# Editing a minibinder against a CopG family transcriptional regulator

The surface our binder covers, on a CopG family transcriptional regulator from Pseudomonadota, takes in a strand near the C-terminus, the loop leading into it, a neighbouring patch of aromatic and acidic strand residues, and parts of nearby helices.

Here is the target: MKASDLVSIWEAPDNSRLTPKQFSLRLPVHVAAQLSALCEMYPNKTRTEIIGDLLTAALDQLQSSFPTVKGRFVDEFYDHESSEGVKFFEDKGPTNKFRELSNKHFESLEKELGNESPAPLFSSENVVVEEREK

And here is our 91-residue starting binder: SKNRLIIFSPIPAKEEFKYVFERVKEELKGLSEEEALDILLEEYIEFRRYSLTEKEKEFAKKNRSILKQRIKKLWRELIEEKGEEYFILSQ

The two are predicted to dock like this:
Amino acid sequence: MKASDLVSIWEAPDNSRLTPKQFSLRLPVHVAAQLSALCEMYPNKTRTEIIGDLLTAALDQLQSSFPTVKGRFVDEFYDHESSEGVKFFEDKGPTNKFRELSNKHFESLEKELGNESPAPLFSSENVVVEEREK
Amino acid sequence: SKNRLIIFSPIPAKEEFKYVFERVKEELKGLSEEEALDILLEEYIEFRRYSLTEKEKEFAKKNRSILKQRIKKLWRELIEEKGEEYFILSQ
Repeated sequence: MKASDLVSIWEAPDNSRLTPKQFSLRLPVHVAAQLSALCEMYPNKTRTEIIGDLLTAALDQLQSSFPTVKGRFVDEFYDHESSEGVKFFEDKGPTNKFRELSNKHFESLEKELGNESPAPLFSSENVVVEEREK
Repeated sequence: SKNRLIIFSPIPAKEEFKYVFERVKEELKGLSEEEALDILLEEYIEFRRYSLTEKEKEFAKKNRSILKQRIKKLWRELIEEKGEEYFILSQ
């Protein structure tokens, strides 16, 4: 590892860091029971890690469930394999707002953790592409 | 056939590409353009490892050429705008 590599590593966002404040939650009994079972099955992972991993997966699925709304044309690139242009448009659907707000809160949390100039969590440009079926 | 829209955040925005470029610019010196574009694409994917959805990761795997065209376009725009990015490849 070179010293110049250390600077790059230190400046990179560490998206696995925990929030500066704890959240306190009460969960439905059936959810809490399943979480307790997982913690018992996988004792090498902390409760925080298990819950964090599950929520990360759930947030991924949630974003995939948002409807897309095609907006302004952004760009087009040629796909040599299909011999077609692939067109990109802004997404005006709920994902756009979700990511905008996520970036705002991420910036606030990173500043509380001492990162005065955090990179955004999500791209500032959320686009959709037409995908052909069949 | 039916067209459907998918969310695609792995296409770097201009400002976002700047963060990625700065992280690897020393590694790009002396490389071919194709090698540099591969490094830039992989760094973008790593930079977004917690925010890319599974659908976006799948799109990125299948469409590397399209993503490199986007990265190449953004890189050229930065060179025209600031000039200093140009010097990295010419050294």

Every structure and outcome we discuss is computed from modelled interfaces, not measured. Each variant is built on the working design, the best so far, and compared with it.

## Q69I

Per the model, Q69I moves binding downward. In the binder's third helix, Gln69 rests against the target's Phe77 and hydrogen-bonds to its Tyr78 backbone. Isoleucine cannot make that bond, a plausible cause, though the variant yields no reliable pose to inspect.

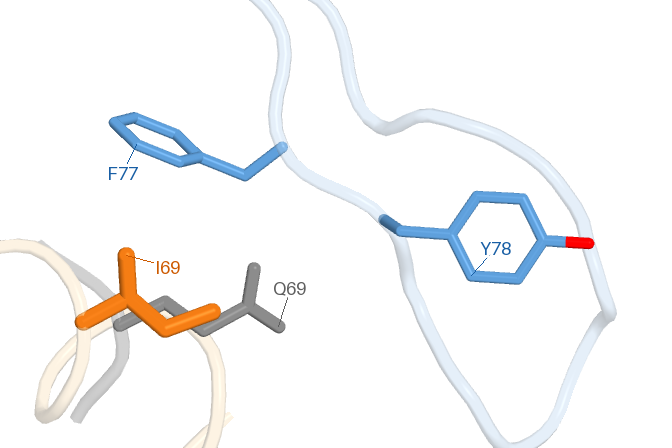
Q69I beside the target's Phe77 and Tyr78, with the old side chain gray, the new one orange and target residues blue. Only one of the repeated predictions is pictured each time, with dashes for its possible hydrogen bonds; a bond that most other predictions lack is treated as absent in the text.

## S51G

The S51G change is predicted to help binding. Ser51, in the binder's second helix, touches the target's Leu121 and Phe122 and hydrogen-bonds to the Leu121 backbone. Glycine only grazes them, while binder Arg48 gains contact with target Ser123. Perhaps removing the side chain lets this loop settle better. We carry Gly51 forward.

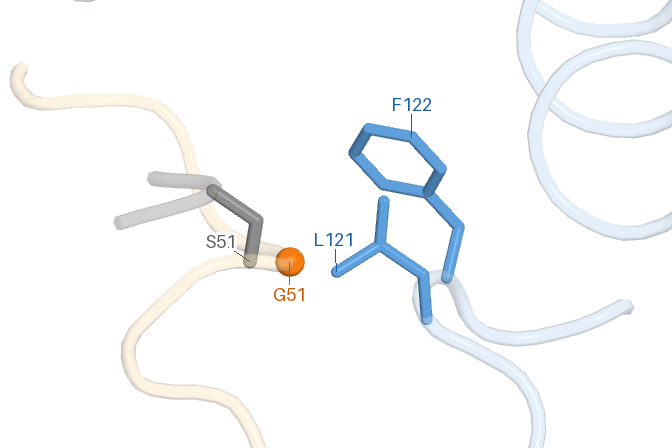
S51G with the target's Leu121 and Phe122.

## R4K, I11V and Y50N

Predicted binding with R4K, I11V and Y50N resembles that of the working design. Binder position 4 holds the target's Glu131 through backbone, which lysine supplies equally well. Neither residue at 11 makes steady contact, and Asn50 touches target Asn15 as tyrosine does. We keep none of these edits.

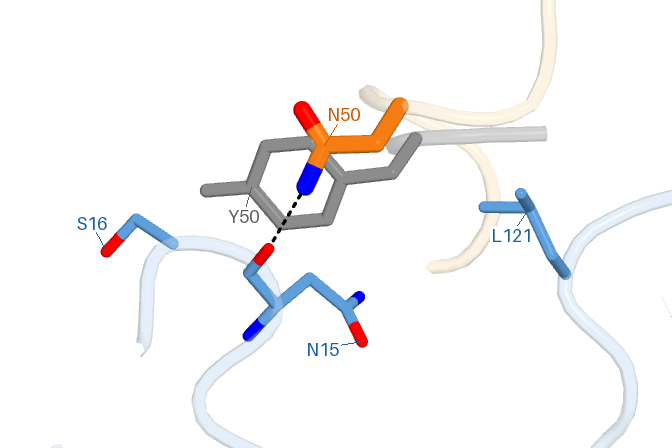
Y50N with the target's Asn15, Ser16 and Leu121.

## G51L and L52F

I'd call G51L with L52F a heavy loser for predicted binding. No trustworthy pose emerges. Binder Leu52 has no steady contact to lose, while Gly51 lies beside the target's Leu121 and Phe122. Crowding there would fit glycine's earlier gain, but we cannot separate the edits.

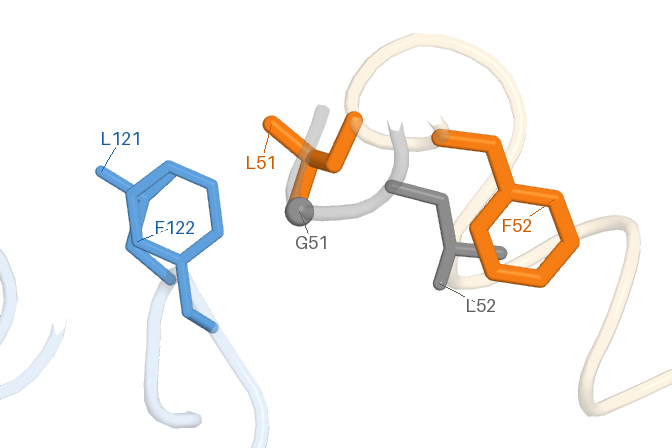
G51L and L52F with the target's Leu121 and Phe122.

## T53N

Relative to the working design, T53N makes the modelled interaction weaker. Thr53, in the loop before the binder's third helix, sits against the target's Asp60 and Gln63. Asparagine merely brushes them, and binder Glu54 stops packing against Asp60. Threonine's compact, branched shape seems to suit this spot.

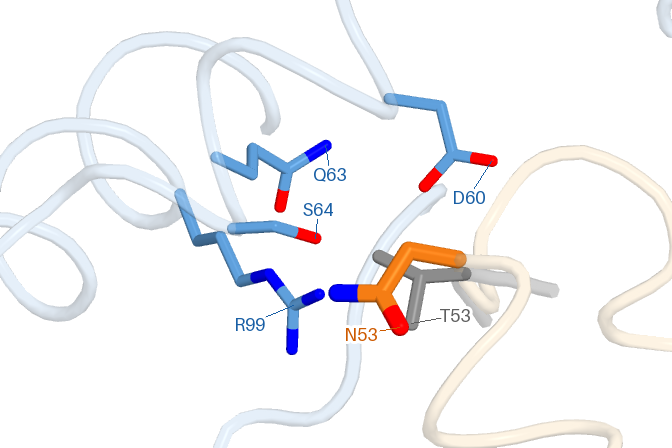
T53N with the target's Asp60, Gln63, Ser64 and Arg99.

## P10S, Y50N and K55Q

With P10S, Y50N and K55Q, computed binding moves upward. Ser10 lightly meets the target's Arg99 and Asn126, where proline has no steady contact. Binder Asn50 drifts from target Asn15, and Gln55 loosens from target Ser64. The binder's strand also rearranges: Ile7 gains a backbone bond to target Val129, while Phe8 loses one to Val127. Removing proline may ease strand pairing, but no edit is isolated. All three stay.

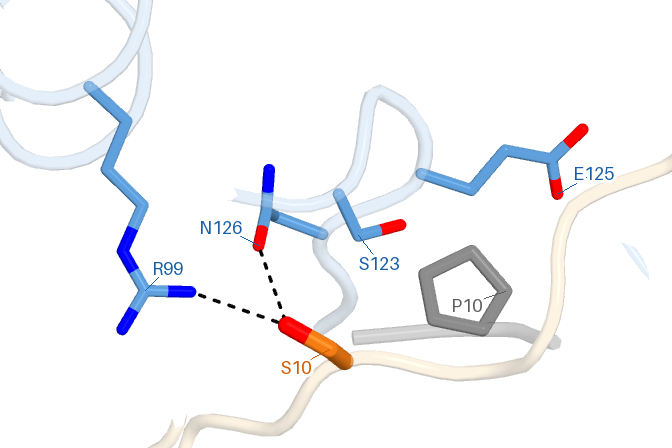
P10S, with the old binder laid onto the new pose, near the target's Arg99, Ser123, Glu125 and Asn126.

## S9I, R48Y and N63Y

Together, S9I, R48Y and N63Y are predicted to be neutral for binding. Binder Ile9 keeps its backbone bond to the target's Val127 and adds packing there and on Val129. Tyr48 gives up arginine's bonds to the target's Pro120 and Leu121 backbone but lies along that loop. Tyr63 newly reaches target Val86 and Glu131. The added contacts bring no net gain, perhaps offset by losses elsewhere, so the working design stands.

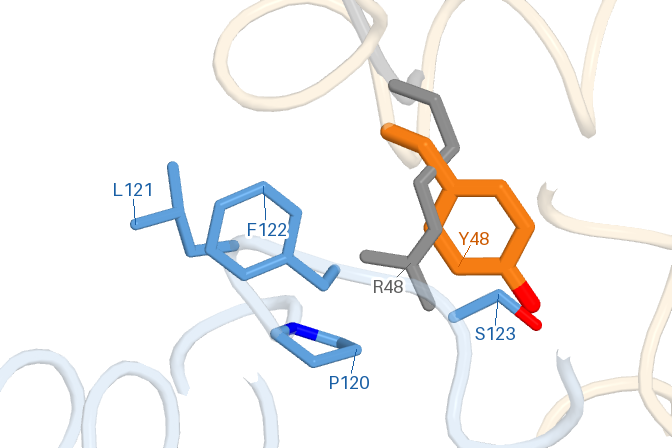
R48Y with the target's Pro120, Leu121, Phe122 and Ser123.

## R48Y, N63Y and S65N

Modelled binding with R48Y, N63Y and S65N surpasses that of the working design. Binder Tyr48 again trades hydrogen bonds for packing, covering the target's Pro120 through Ser123. Positions 63 and 65, previously without steady contacts, both engage: Tyr63 lies against target Glu84 and Val86 and bonds to Glu131, while Asn65 bonds to target Asp79. Both offer hydrogen-bond donors to an acidic surface. Given the previous variant, either Asn65 helps, Ile9 was a burden, or both. We adopt all three edits.

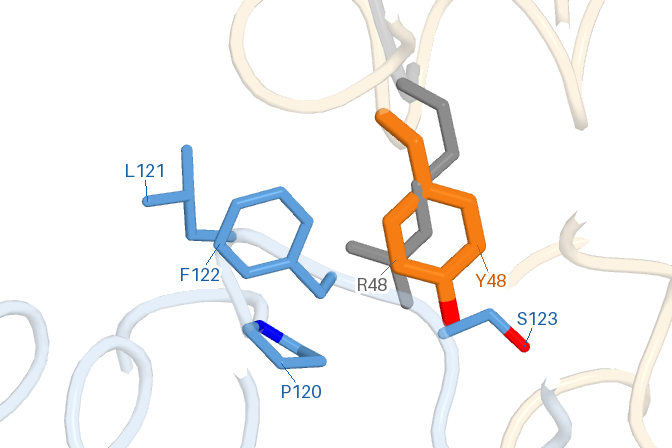
R48Y against the target's loop from Pro120 to Ser123.

## F8S

I'd call F8S neutral for predicted binding. On the binder's strand, Phe8 only skims the target's Asp91, Thr95 and their neighbours. Serine hydrogen-bonds to Asp91 and contacts Thr95, but binder Phe59 loses target Phe88, so the changes may cancel. Phe8 stays.

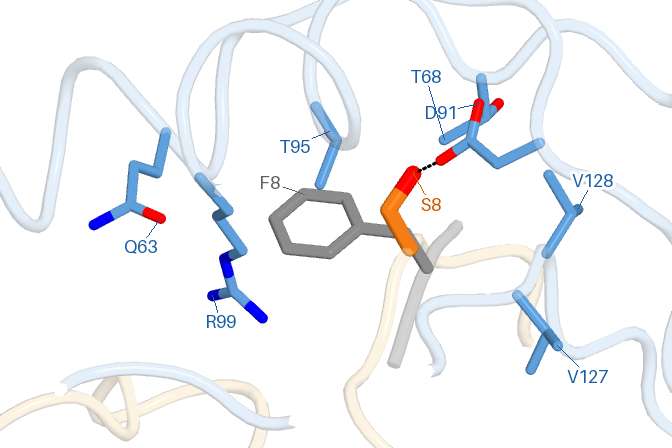
F8S with target residues including Asp91, Thr95 and Arg99.

## R4W, Y44V and E54I

R4W, Y44V and E54I make the predicted interaction weaker. Binder Trp4 bonds to the target's Glu131, which arginine hardly touches. Val44 loses a faint contact with target Ser123, and Ile54 keeps its hold on target Asp60 while removing a like-charge pairing. That sounds mostly favorable, but binder positions 9 and 11 lose backbone bonds to target Val127 and Glu125. Disturbed strand pairing may be the cost.

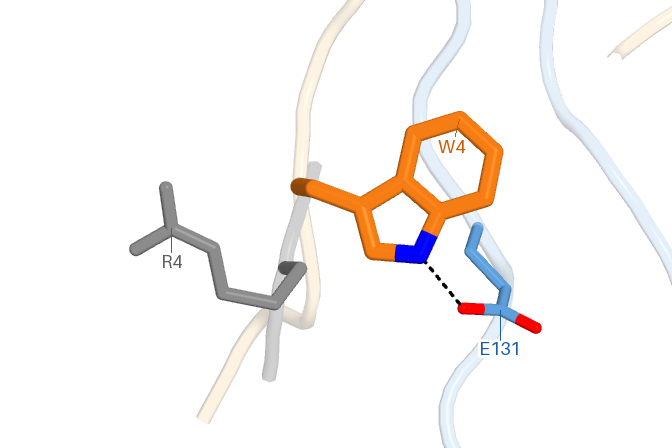
R4W with the target's Glu131.

## Q69L and K73H

Per the model, Q69L with K73H sends binding downward. Both new binder residues touch the target's Phe77, but Gln69's bond to the target's Tyr78 backbone and Lys73's salt bridge to target Asp75 disappear. As with Ile69, packing seems a poor substitute for polar pairing, though histidine may share the blame.

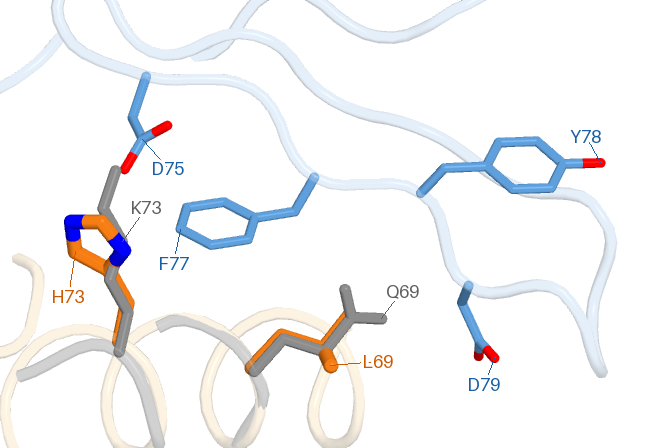
Q69L and K73H with the target's Asp75, Phe77, Tyr78 and Asp79.

## E16L, E54Q and K62F

The E16L, E54Q and K62F combination is expected to hurt binding. In the binder's first helix, Leu16 trades glutamate's hydrogen bonds with the target's Ser124 for contact with Pro120. Phe62 forfeits a salt bridge to target Glu131, and Gln54 keeps the backbone bond to target Asp60. The lost polar links probably outweigh any relief of charge repulsion.

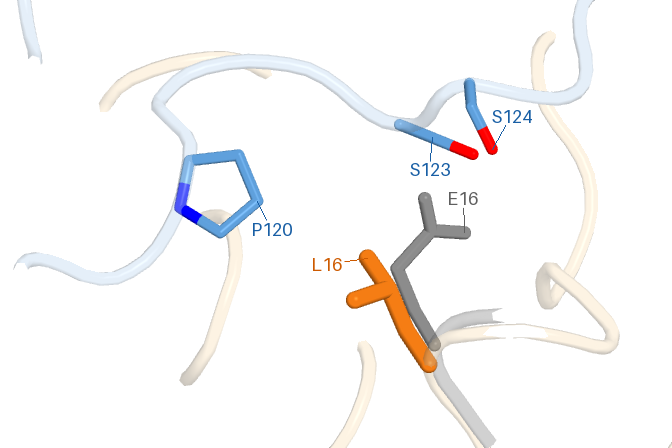
E16L with the target's Pro120, Ser123 and Ser124.

## I6K, T53S and I66F

Computed binding with I6K, T53S and I66F trails that of the working design. Binder Lys6 reaches the target's Glu130, and Phe66 extends isoleucine's footprint to target Glu84 and Gly85. But Ser53 scarcely meets target Asp60, and binder Glu54 loses its backbone bond there. That echoes T53N, without ruling out the other edits.

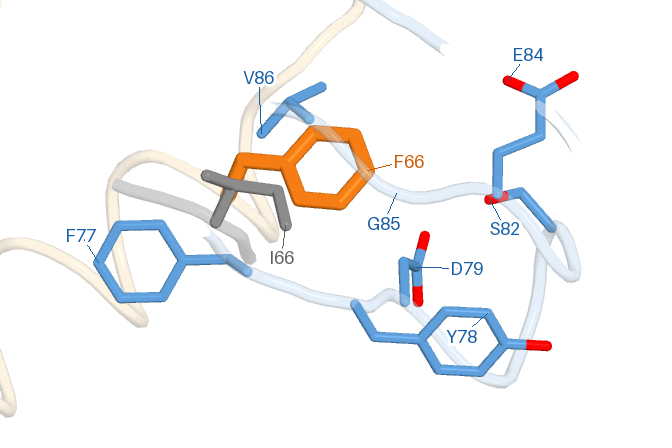
I66F with target residues including Phe77, Tyr78, Asp79 and Val86.

## T53H and I66D

I'd call T53H with I66D a major loser for modelled binding. Binder His53 bonds to the target's Ser64 but leaves Gln63, and Glu54's bond to target Asp60 goes again. Asp66 bonds to the target's Tyr78 backbone but abandons isoleucine's packing on Asp79 and Val86. Putting a negative charge in this partly greasy, acid-lined patch is likely costly, though both edits may contribute.

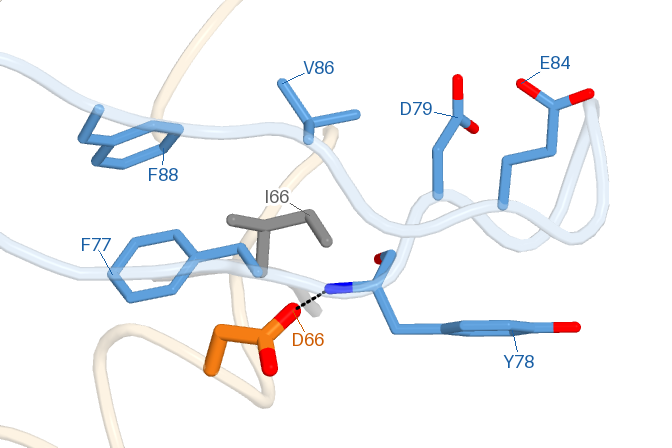
I66D with target residues including Phe77, Tyr78, Asp79 and Val86.

## F8S and F47L

Relative to the working design, F8S with F47L makes the predicted interaction stronger. Binder Ser8 again bonds to the target's Asp91. Leu47 has a lighter touch than phenylalanine on target Ala119 and Pro120, and binder Leu5 gains a backbone bond to target Glu131. Since F8S alone is neutral, Leu47 appears to matter, by itself or with Ser8, though its own contacts don't explain why. Both go forward.

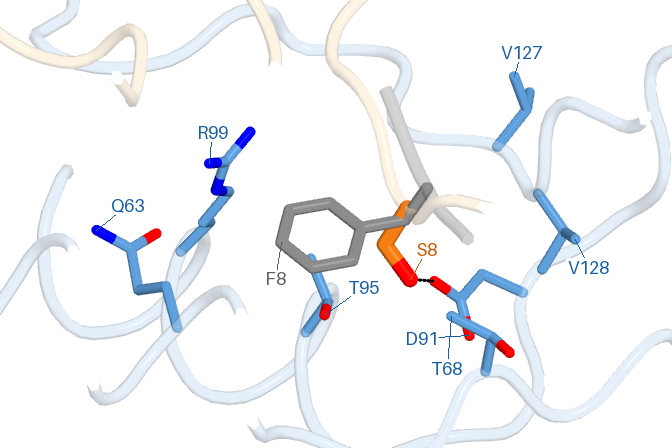
F8S near the target's Asp91, Thr95 and Val127.

## S8F and Y48R

With S8F and Y48R, computed binding moves downward. Binder Phe8 packs more widely but loses serine's bond to the target's Asp91. Arg48 swaps tyrosine's bond with target Ser123 for one to the Pro120 backbone, and binder Ser10 lets go of target Arg99. The earlier tie at position 8 points toward Arg48, but Leu47 is now present, so that is uncertain. We keep Ser8 and Tyr48.

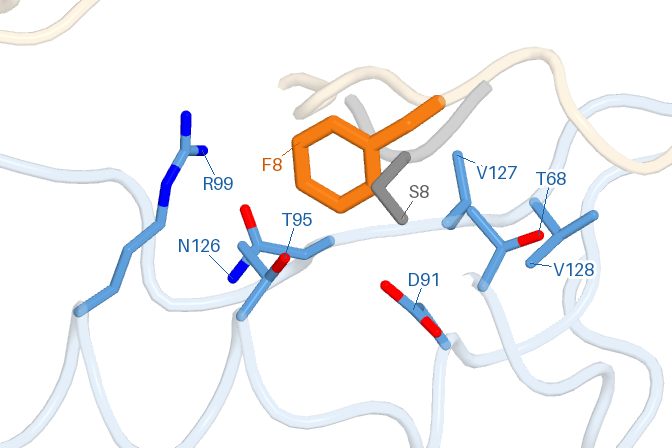
S8F with target residues including Asp91, Thr95, Arg99 and Asn126.

## What this target wants

The best design carries F8S, P10S, F47L, R48Y, Y50N, S51G, K55Q, N63Y and S65N. It is predicted to bind far better than the start, with a confidently modelled interface.

Its sequence is: SKNRLIISSSIPAKEEFKYVFERVKEELKGLSEEEALDILLEEYIELYRNGLTEQEKEFAKKYRNILKQRIKKLWRELIEEKGEEYFILSQ

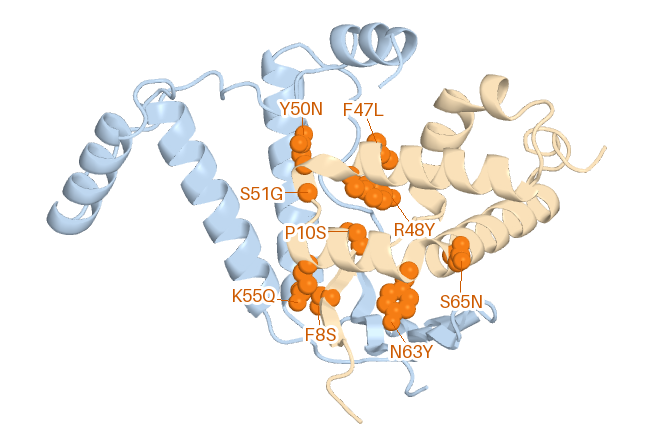
The whole final complex, with the target pale blue, the binder pale orange and side chains that differ from the start as orange spheres.

The predictions favor a binder whose positions 5, 7, 9 and 11 pair backbone to backbone with the target's Glu131, Val129, Val127 and Glu125, with small polar residues at 8 and 10. Along the target's Ala119 to Ser124 loop, they favor glycine at 51 and, less separably, leucine at 47, tyrosine at 48 and a hydrogen-bonding glutamate at 16. Threonine suits position 53, against the target's Asp60 and Gln63.

On the binder's third helix, they favor hydrophobic Ile66 against the target's Phe77, surrounded by donors and positive charges: Lys62, Tyr63, Asn65, Gln69 and Lys73. They argue against bulk around 51 and 52, an acid at 66, and trading polar partners for greasy side chains. Extra contacts alone do not reliably improve predicted binding.